# Antibody Fv variants against a Barwin domain-containing protein

The starting design was an antibody Fv set against a Barwin domain-containing protein from Cryptococcaceae. Its heavy chain lay mainly across the target's strands, and its light chain chiefly met a charged loop.

Target sequence, possibly one domain of the protein: MFTKAIFATLAALSVVSAAPSFEKRDDSQGTATYYTASGVGACGSTISDSDYIVAMNAAQYDSSVCNKQIWTWNAATQRLAFATVVDLCPSCSSGDLDLSTSLFSYLSDGNLDQGVFDVKWGFA

Starting design: VH: QVQLVQSGAEVKKPGSSVKVSCKASGYTFTDYYISWVRQAPGQGLEYLGIIDPHHGLTNYNEKFKGRVTITADKSTSTAYMELSSLRSEDTAVYYCARWAPDPEEDDFGMDVWGQGTMVTVSS VL: DVVMTQSPLSLPVTLGQPASISCRSSQSVLDSDGNTYLYWFQQRPGQSPRRLIYKVSNRVSGVPDRFSGSGSGTDFTLKISRVEAEDVGVYYCMQDYYKPLTFGQGTKLEIK

Co-folded model of the target and the binder:
Amino acid sequence: MFTKAIFATLAALSVVSAAPSFEKRDDSQGTATYYTASGVGACGSTISDSDYIVAMNAAQYDSSVCNKQIWTWNAATQRLAFATVVDLCPSCSSGDLDLSTSLFSYLSDGNLDQGVFDVKWGFA
Amino acid sequence: QVQLVQSGAEVKKPGSSVKVSCKASGYTFTDYYISWVRQAPGQGLEYLGIIDPHHGLTNYNEKFKGRVTITADKSTSTAYMELSSLRSEDTAVYYCARWAPDPEEDDFGMDVWGQGTMVTVSS
Amino acid sequence: DVVMTQSPLSLPVTLGQPASISCRSSQSVLDSDGNTYLYWFQQRPGQSPRRLIYKVSNRVSGVPDRFSGSGSGTDFTLKISRVEAEDVGVYYCMQDYYKPLTFGQGTKLEIK
């Protein structure tokens, strides 16, 4: 009879994680930079610079944003792309993103030399 | 001329699947998203999901997750929406729509729509 | 899901007269960035929908200035100052603040 009480306590903890939540549009603005995305990102997967992926600024990063889709937009070029959050940019300020080279190149219309652009983005 | 042309009407039995095509022309297909919306007879519009055709990344309305699959074929500039486990409640006109930025107002949305595809589910 | 409730559902109007369509959201669609993600679409008979108004009050390019949008919080209005024959159709409000985006049930505008 002594083992049943321990088992019930563990079952109660697992139920809390299933609660539904509301998601709302939470648009952000900042500066986009790029890096050569390679190796294993902060979200734990192997990443490739040829994929549309981002490193999230530290103020908006936690493990819950890992592998979520964002839309990214460069008003100067009028280019829009989905990307996946796969990594952390510890040196980025709130609102900023560090993009794979392929994503930066697409959103900047091939102008990697500009180094930065103003980005608007939000969770899809 | 920006244009989205959808495949023709379909009649389906309950439990089967339907795949609707949406062929884009007059713009660079991979530069814009394609969303899917349906309209049941005598009812309003209902959002199904959206695709980034450059990467094939998708986002779905949770009501349809597990039954809807949206894909894109870059070589033919064509998006597809497949709905499985069809029920009579899925009888509707299905639309694709392009999501495009509005350069004047720092916003974007469904600016060009396909002509619609009637899907009828009946035994 | 955020419920968008339109009234009236049927709106007969005499040519040249004003029309007003109400849309009420079950939750505020105002973001902390100051934007209100409320949109209006028009669907003419036998046609696919087209975009009319974005972010409450902004007319899409090519939309006549007799169309105007207003409102805040949860209460929104589309107005047509002088209804023309080409305005016949169904009008939808839409919110794109909460996921998934949702539409109102539609308001059918008719010439009487």

Binder residues carry the prefix H: (heavy) or L: (light), target residues carry none, and numbering is sequential along each chain. Every structure and outcome here was predicted by computer, with nothing measured in a laboratory.

H:Y33, H:I50, H:D52 and H:L57 gathered around the target's F82, while H:H54 and H:H55 rested against Y52. The third heavy-chain binding loop, CDR-H3, covered W71 and W73. The light chain ran along E23, K24 and R25, and R25 formed salt bridges with both L:D96 and H:D107. Each design below was made from, and compared with, the best so far, called the incumbent.

## Design 1: H:H55→N/H:P101→Y

The first design replaced H:H55, which lay against Y52, and H:P101, which touched W73. It outperformed the start in silico by a wide margin and became the incumbent.

H:N55 kept the Y52 contact and added a hydrogen bond to the F82 backbone. H:Y101 spread over W71, W73 and K120, hydrogen-bonding to the lysine, and the H:F108 backbone gained a bond to R25. Either edit could have supplied the benefit, since they were made together.

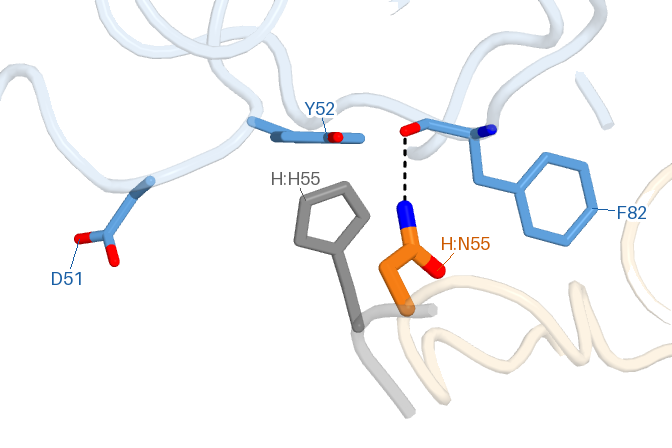
H:H55→N beside target D51, Y52 and F82, with the old side chain gray, the new one orange and target residues blue. These views use one predicted model apiece and draw its polar contacts as dashes; the text follows the consensus of the predictions, so the two can differ.

## Design 2: H:F108→R

Arginine replaced H:F108, whose ring sat against W71 and L80 while its backbone bonded to R25. The edit was computed to be strongly unfavorable and was discarded.

H:R108 made a salt bridge with D27 but kept none of the old contacts, and the bridge from H:D107 to R25 disappeared. The new charge pair probably could not repay the loss of hydrophobic packing.

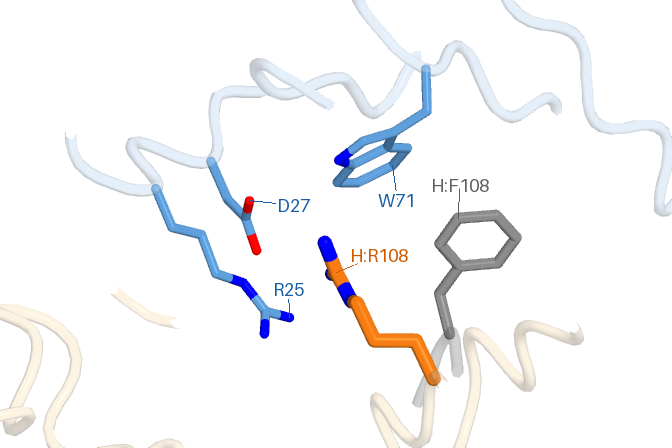
H:F108→R with target R25, D27 and W71, the old binder laid onto the new pose.

## Design 3: H:D52→E

H:D52, which touched F82 and hydrogen-bonded to its backbone, was lengthened by one methylene group. This design badly underperformed in silico, so aspartate stayed.

The complex could not be placed reliably, leaving the new contacts unknown. Because the charge was unchanged, a plausible inference is that the backbone bond depended on aspartate's short reach.

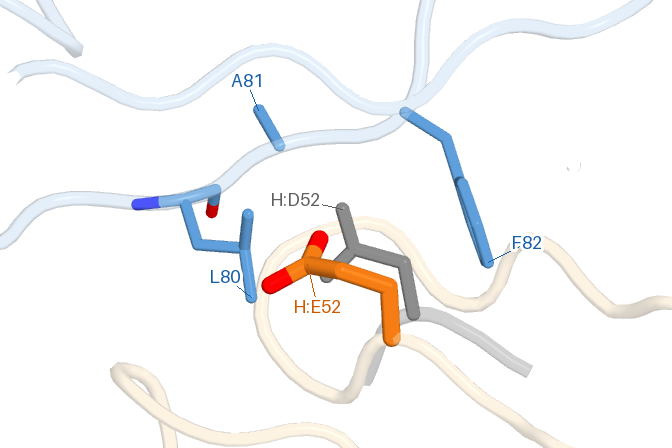
H:D52→E near target L80, A81 and F82.

## Design 4: H:H54→F/H:N55→F

Two neighbors became phenylalanine. H:H54 had touched Y52 and Y106 and hydrogen-bonded to Y52; H:N55 had touched Y52 and bonded to the F82 backbone. The pair was computed to be highly unfavorable and was dropped.

No dependable binding arrangement emerged. Phenylalanine can make neither side-chain hydrogen bond, which may explain the result, although the cost cannot be assigned to one edit.

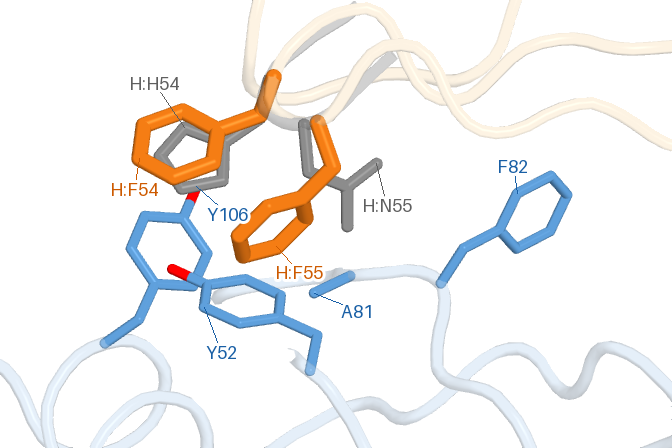
H:H54→F/H:N55→F with target Y52, A81, F82 and Y106, the variant laid onto the earlier design's pose.

## Design 5: H:I50→M/H:D52→F

Both original residues lay against F82, and H:D52 also bonded to its backbone. In silico the double edit underperformed the incumbent, which was retained.

H:M50 had no persistent target contact. H:F52 packed against A81 and F82 without the hydrogen bond, and H:N55 lost its hold on Y52. As with glutamate, the result suggested a preference for a short polar residue at H:52, though the methionine may have shared the blame.

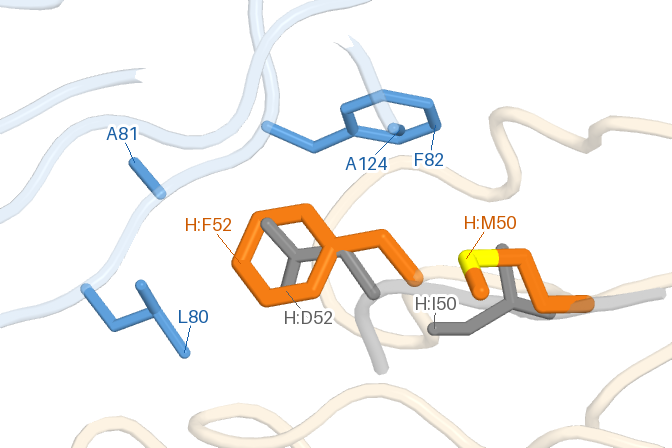
H:I50→M/H:D52→F among target L80, A81, F82 and A124.

## Design 6: L:S32→T

L:S32, in CDR-L1, had no lasting contact with the target and was changed to threonine. The computed effect was neutral, and the edit was not kept.

Threonine likewise stayed clear of the target, so its extra methyl group presumably had nothing to pack against.

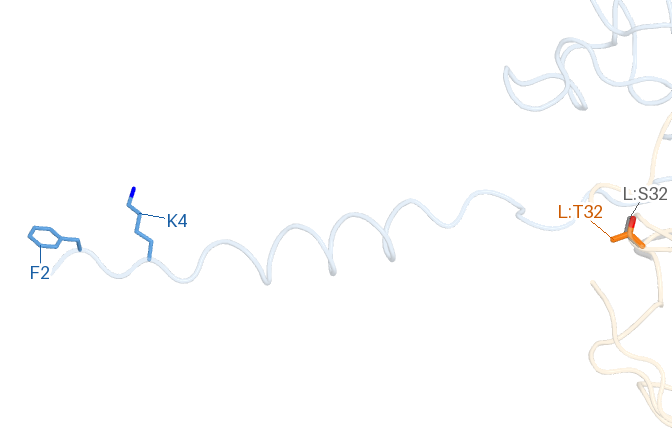
L:S32→T shown with target F2 and K4.

## Design 7: L:S32→M

The same unengaged serine was exchanged for the longer, flexible methionine. This design ran about level with the incumbent in silico, and serine remained.

Methionine found no stable partner either. A close approach between the like charges of L:D31 and D26 disappeared, without evident benefit.

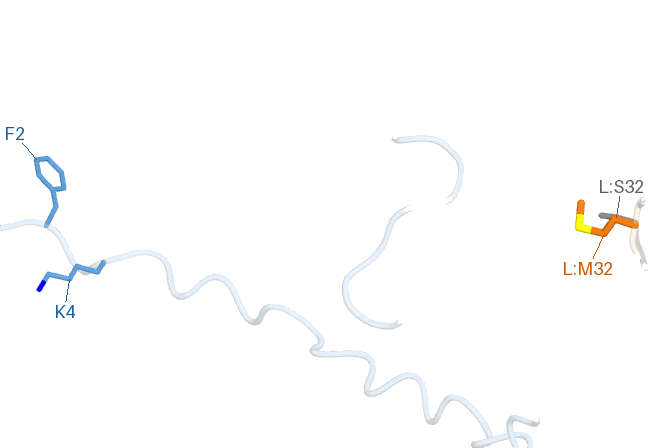
L:S32→M shown with target F2 and K4.

## Design 8: L:D33→V

Valine replaced L:D33, which only grazed D27. The prediction was essentially unchanged, and the incumbent stood.

L:V33 made no regular target contact, L:Y97 gained a hydrogen bond to D26, and L:D31 no longer crowded that aspartate. Together with the serine variants, this suggested that L:32 and L:33 were peripheral to the interface.

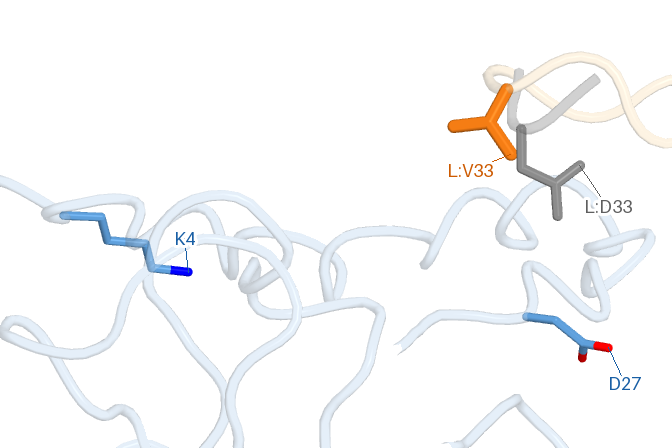
L:D33→V shown with target K4 and D27.

## Design 9: H:Y101→D

H:Y101, which covered W71, W73 and K120 and hydrogen-bonded to the lysine, became aspartate. The edit was computed to be strongly favorable and was carried forward.

The aspartate itself only brushed W73 and L80. Around it, H:P103 gained packing against W71, H:E104 against K120 and H:L57 against A83. Meanwhile H:Y33 lost its contacts with A81, and H:D106 lost its salt bridge to K120. Aspartate's own contacts do not explain the gain; it may have let CDR-H3 settle differently than proline or tyrosine allowed.

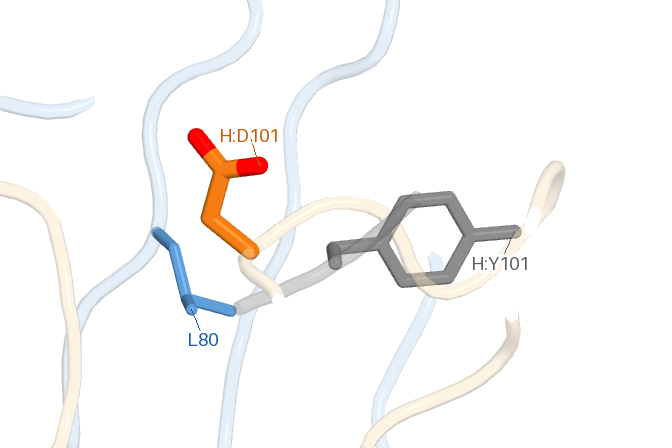
H:Y101→D near target L80, the old binder laid onto the new pose.

## Design 10: L:Y97→L

Leucine replaced L:Y97, which leaned on K24 and shared a backbone-to-backbone hydrogen bond with R25. The design underperformed severely in silico and was set aside.

Leucine preserved both interactions, so the local contacts offer no explanation. Farther away, H:P103 left W71 and H:E104 lost its packing and salt bridge with K120, while the earlier H:Y33 and H:D106 contacts returned. The tyrosine may have indirectly supported the arrangement seen in design 9.

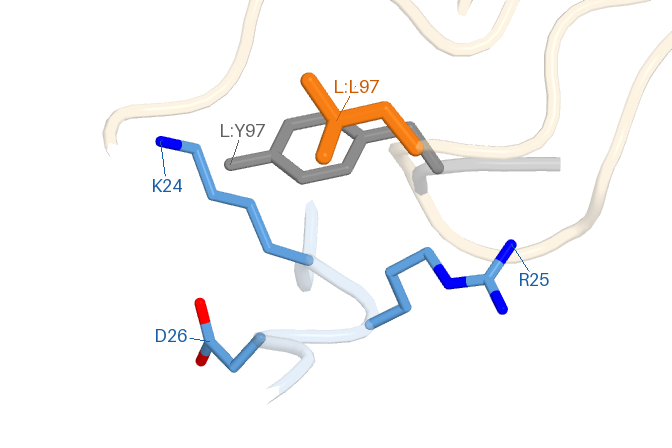
L:Y97→L alongside target K24, R25 and D26.

## Design 11: H:Y33→F

In the incumbent, H:Y33 packed against W71, L80 and F82, and this edit removed its hydroxyl. The design outperformed the incumbent in silico and took its place.

H:F33 kept those contacts and added A81. H:D102 gained a hydrogen bond to Q78, while L:D31 lost one to the D27 backbone. The tyrosine had already lost its starting hydrogen bonds to the target backbone, so a wholly nonpolar ring probably suited this hydrophobic patch better.

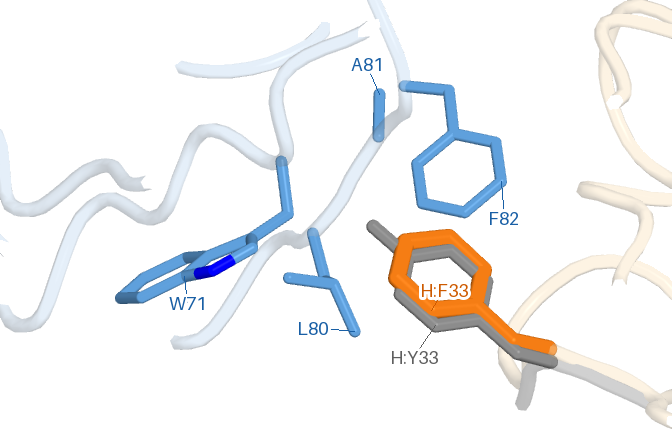
H:Y33→F against target W71, L80, A81 and F82.

## Design 12: H:I51→F

H:I51, in only glancing contact with F82, was enlarged to phenylalanine. The change was computed to be unfavorable, and isoleucine was kept.

The ring engaged F82 no more closely. The bond between H:D102 and Q78 was lost, although the L:D96 backbone gained one to R25. The extra bulk perhaps disturbed the binder's own packing.

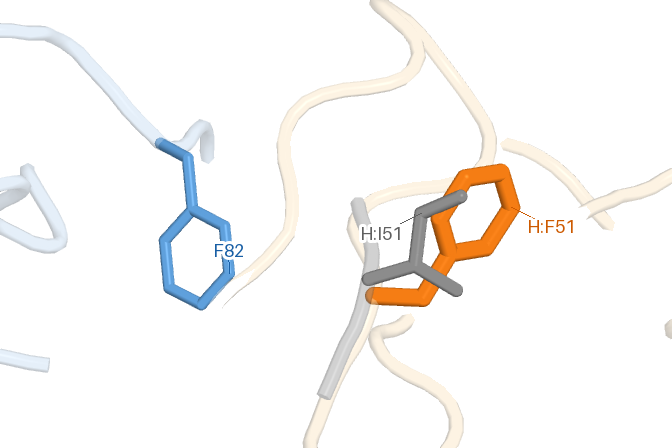
H:I51→F near target F82.

## Design 13: H:F108→Y

A hydroxyl was added to H:F108, whose ring rested on W71 and L80. The resulting design underperformed in silico and went no further.

H:Y108 left both partners and merely skimmed R25. L:Y97 gained packing against R25, but the links from H:D107 to R25 and from H:D102 to Q78 broke. Arginine and tyrosine both gave up the same hydrophobic contacts, suggesting that this site tolerated polar groups poorly.

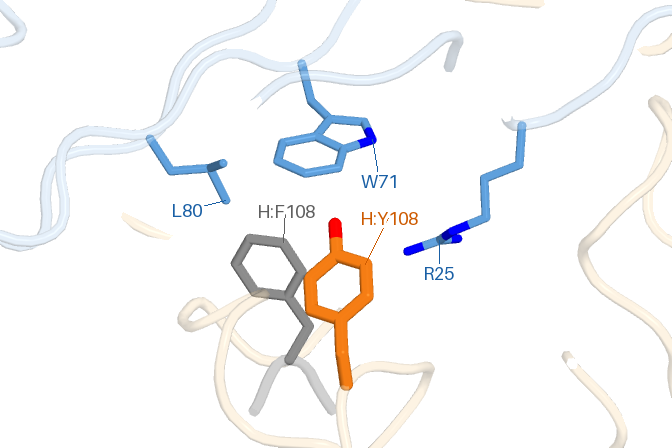
H:F108→Y with target R25, W71 and L80.

## Design 14: L:D96→L

L:D96, a salt-bridge partner of R25, became the similarly branched but uncharged leucine. This was computed to be very unfavorable, and the incumbent held.

Leucine packed against R25 and bonded to it through the backbone, but the charge pair was gone. CDR-H3 also shifted: H:P103 and H:D106 engaged K120, while H:D101, H:D102 and H:E104 each lost an interaction. R25 apparently needed a countercharge here more than a nonpolar neighbor.

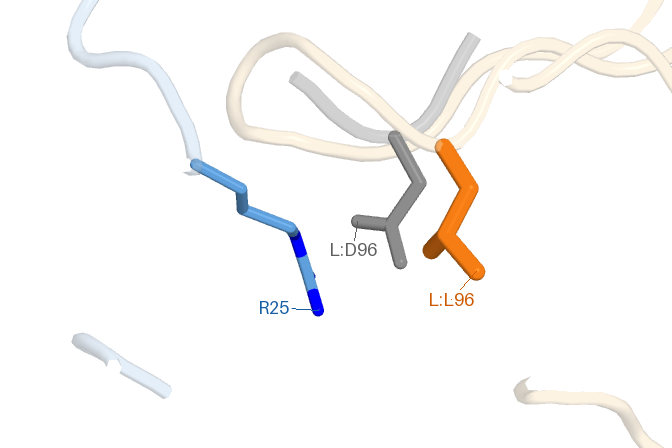
L:D96→L beside target R25.

## The resulting design: H:Y33→F/H:H55→N/H:P101→D

Design 11 was the best overall. It far outperformed the start in silico, and its interface was predicted with confidence.

Final design: VH: QVQLVQSGAEVKKPGSSVKVSCKASGYTFTDYFISWVRQAPGQGLEYLGIIDPHNGLTNYNEKFKGRVTITADKSTSTAYMELSSLRSEDTAVYYCARWADDPEEDDFGMDVWGQGTMVTVSS VL: DVVMTQSPLSLPVTLGQPASISCRSSQSVLDSDGNTYLYWFQQRPGQSPRRLIYKVSNRVSGVPDRFSGSGSGTDFTLKISRVEAEDVGVYYCMQDYYKPLTFGQGTKLEIK

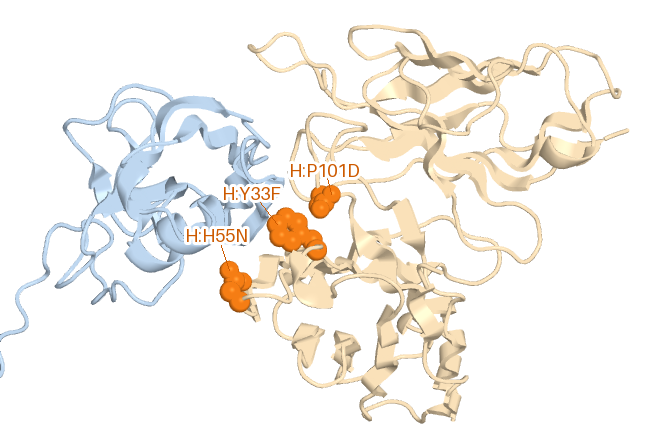
The whole final complex, with the target pale blue, the binder pale orange and side chains that differ from the start as orange spheres.

## What this target wants from a binder

On the strand surface formed by W71, L80, A81 and F82, the predictions favored nonpolar aromatic rings, with phenylalanine preferred over tyrosine at both H:33 and H:108. Beside it they favored compact hydrogen-bonding residues: H:D52 and H:N55 for the F82 backbone, and H:H54 for Y52. In CDR-H3, aspartate was preferred at H:101, with H:P103 against W71 and W73, and H:E104 paired with K120.

At the charged loop, the best-ranked design flanked R25 with the acids L:D96 and H:D107 and kept tyrosine at L:97. The edits at L:32 and L:33 made little difference.

The predictions argued against lengthening H:D52, enlarging H:I51, adding polarity at H:108, or putting leucine at L:96 or L:97. They also disfavored the paired edits that traded the hydrogen-bonding residues of CDR-H2 for phenylalanine.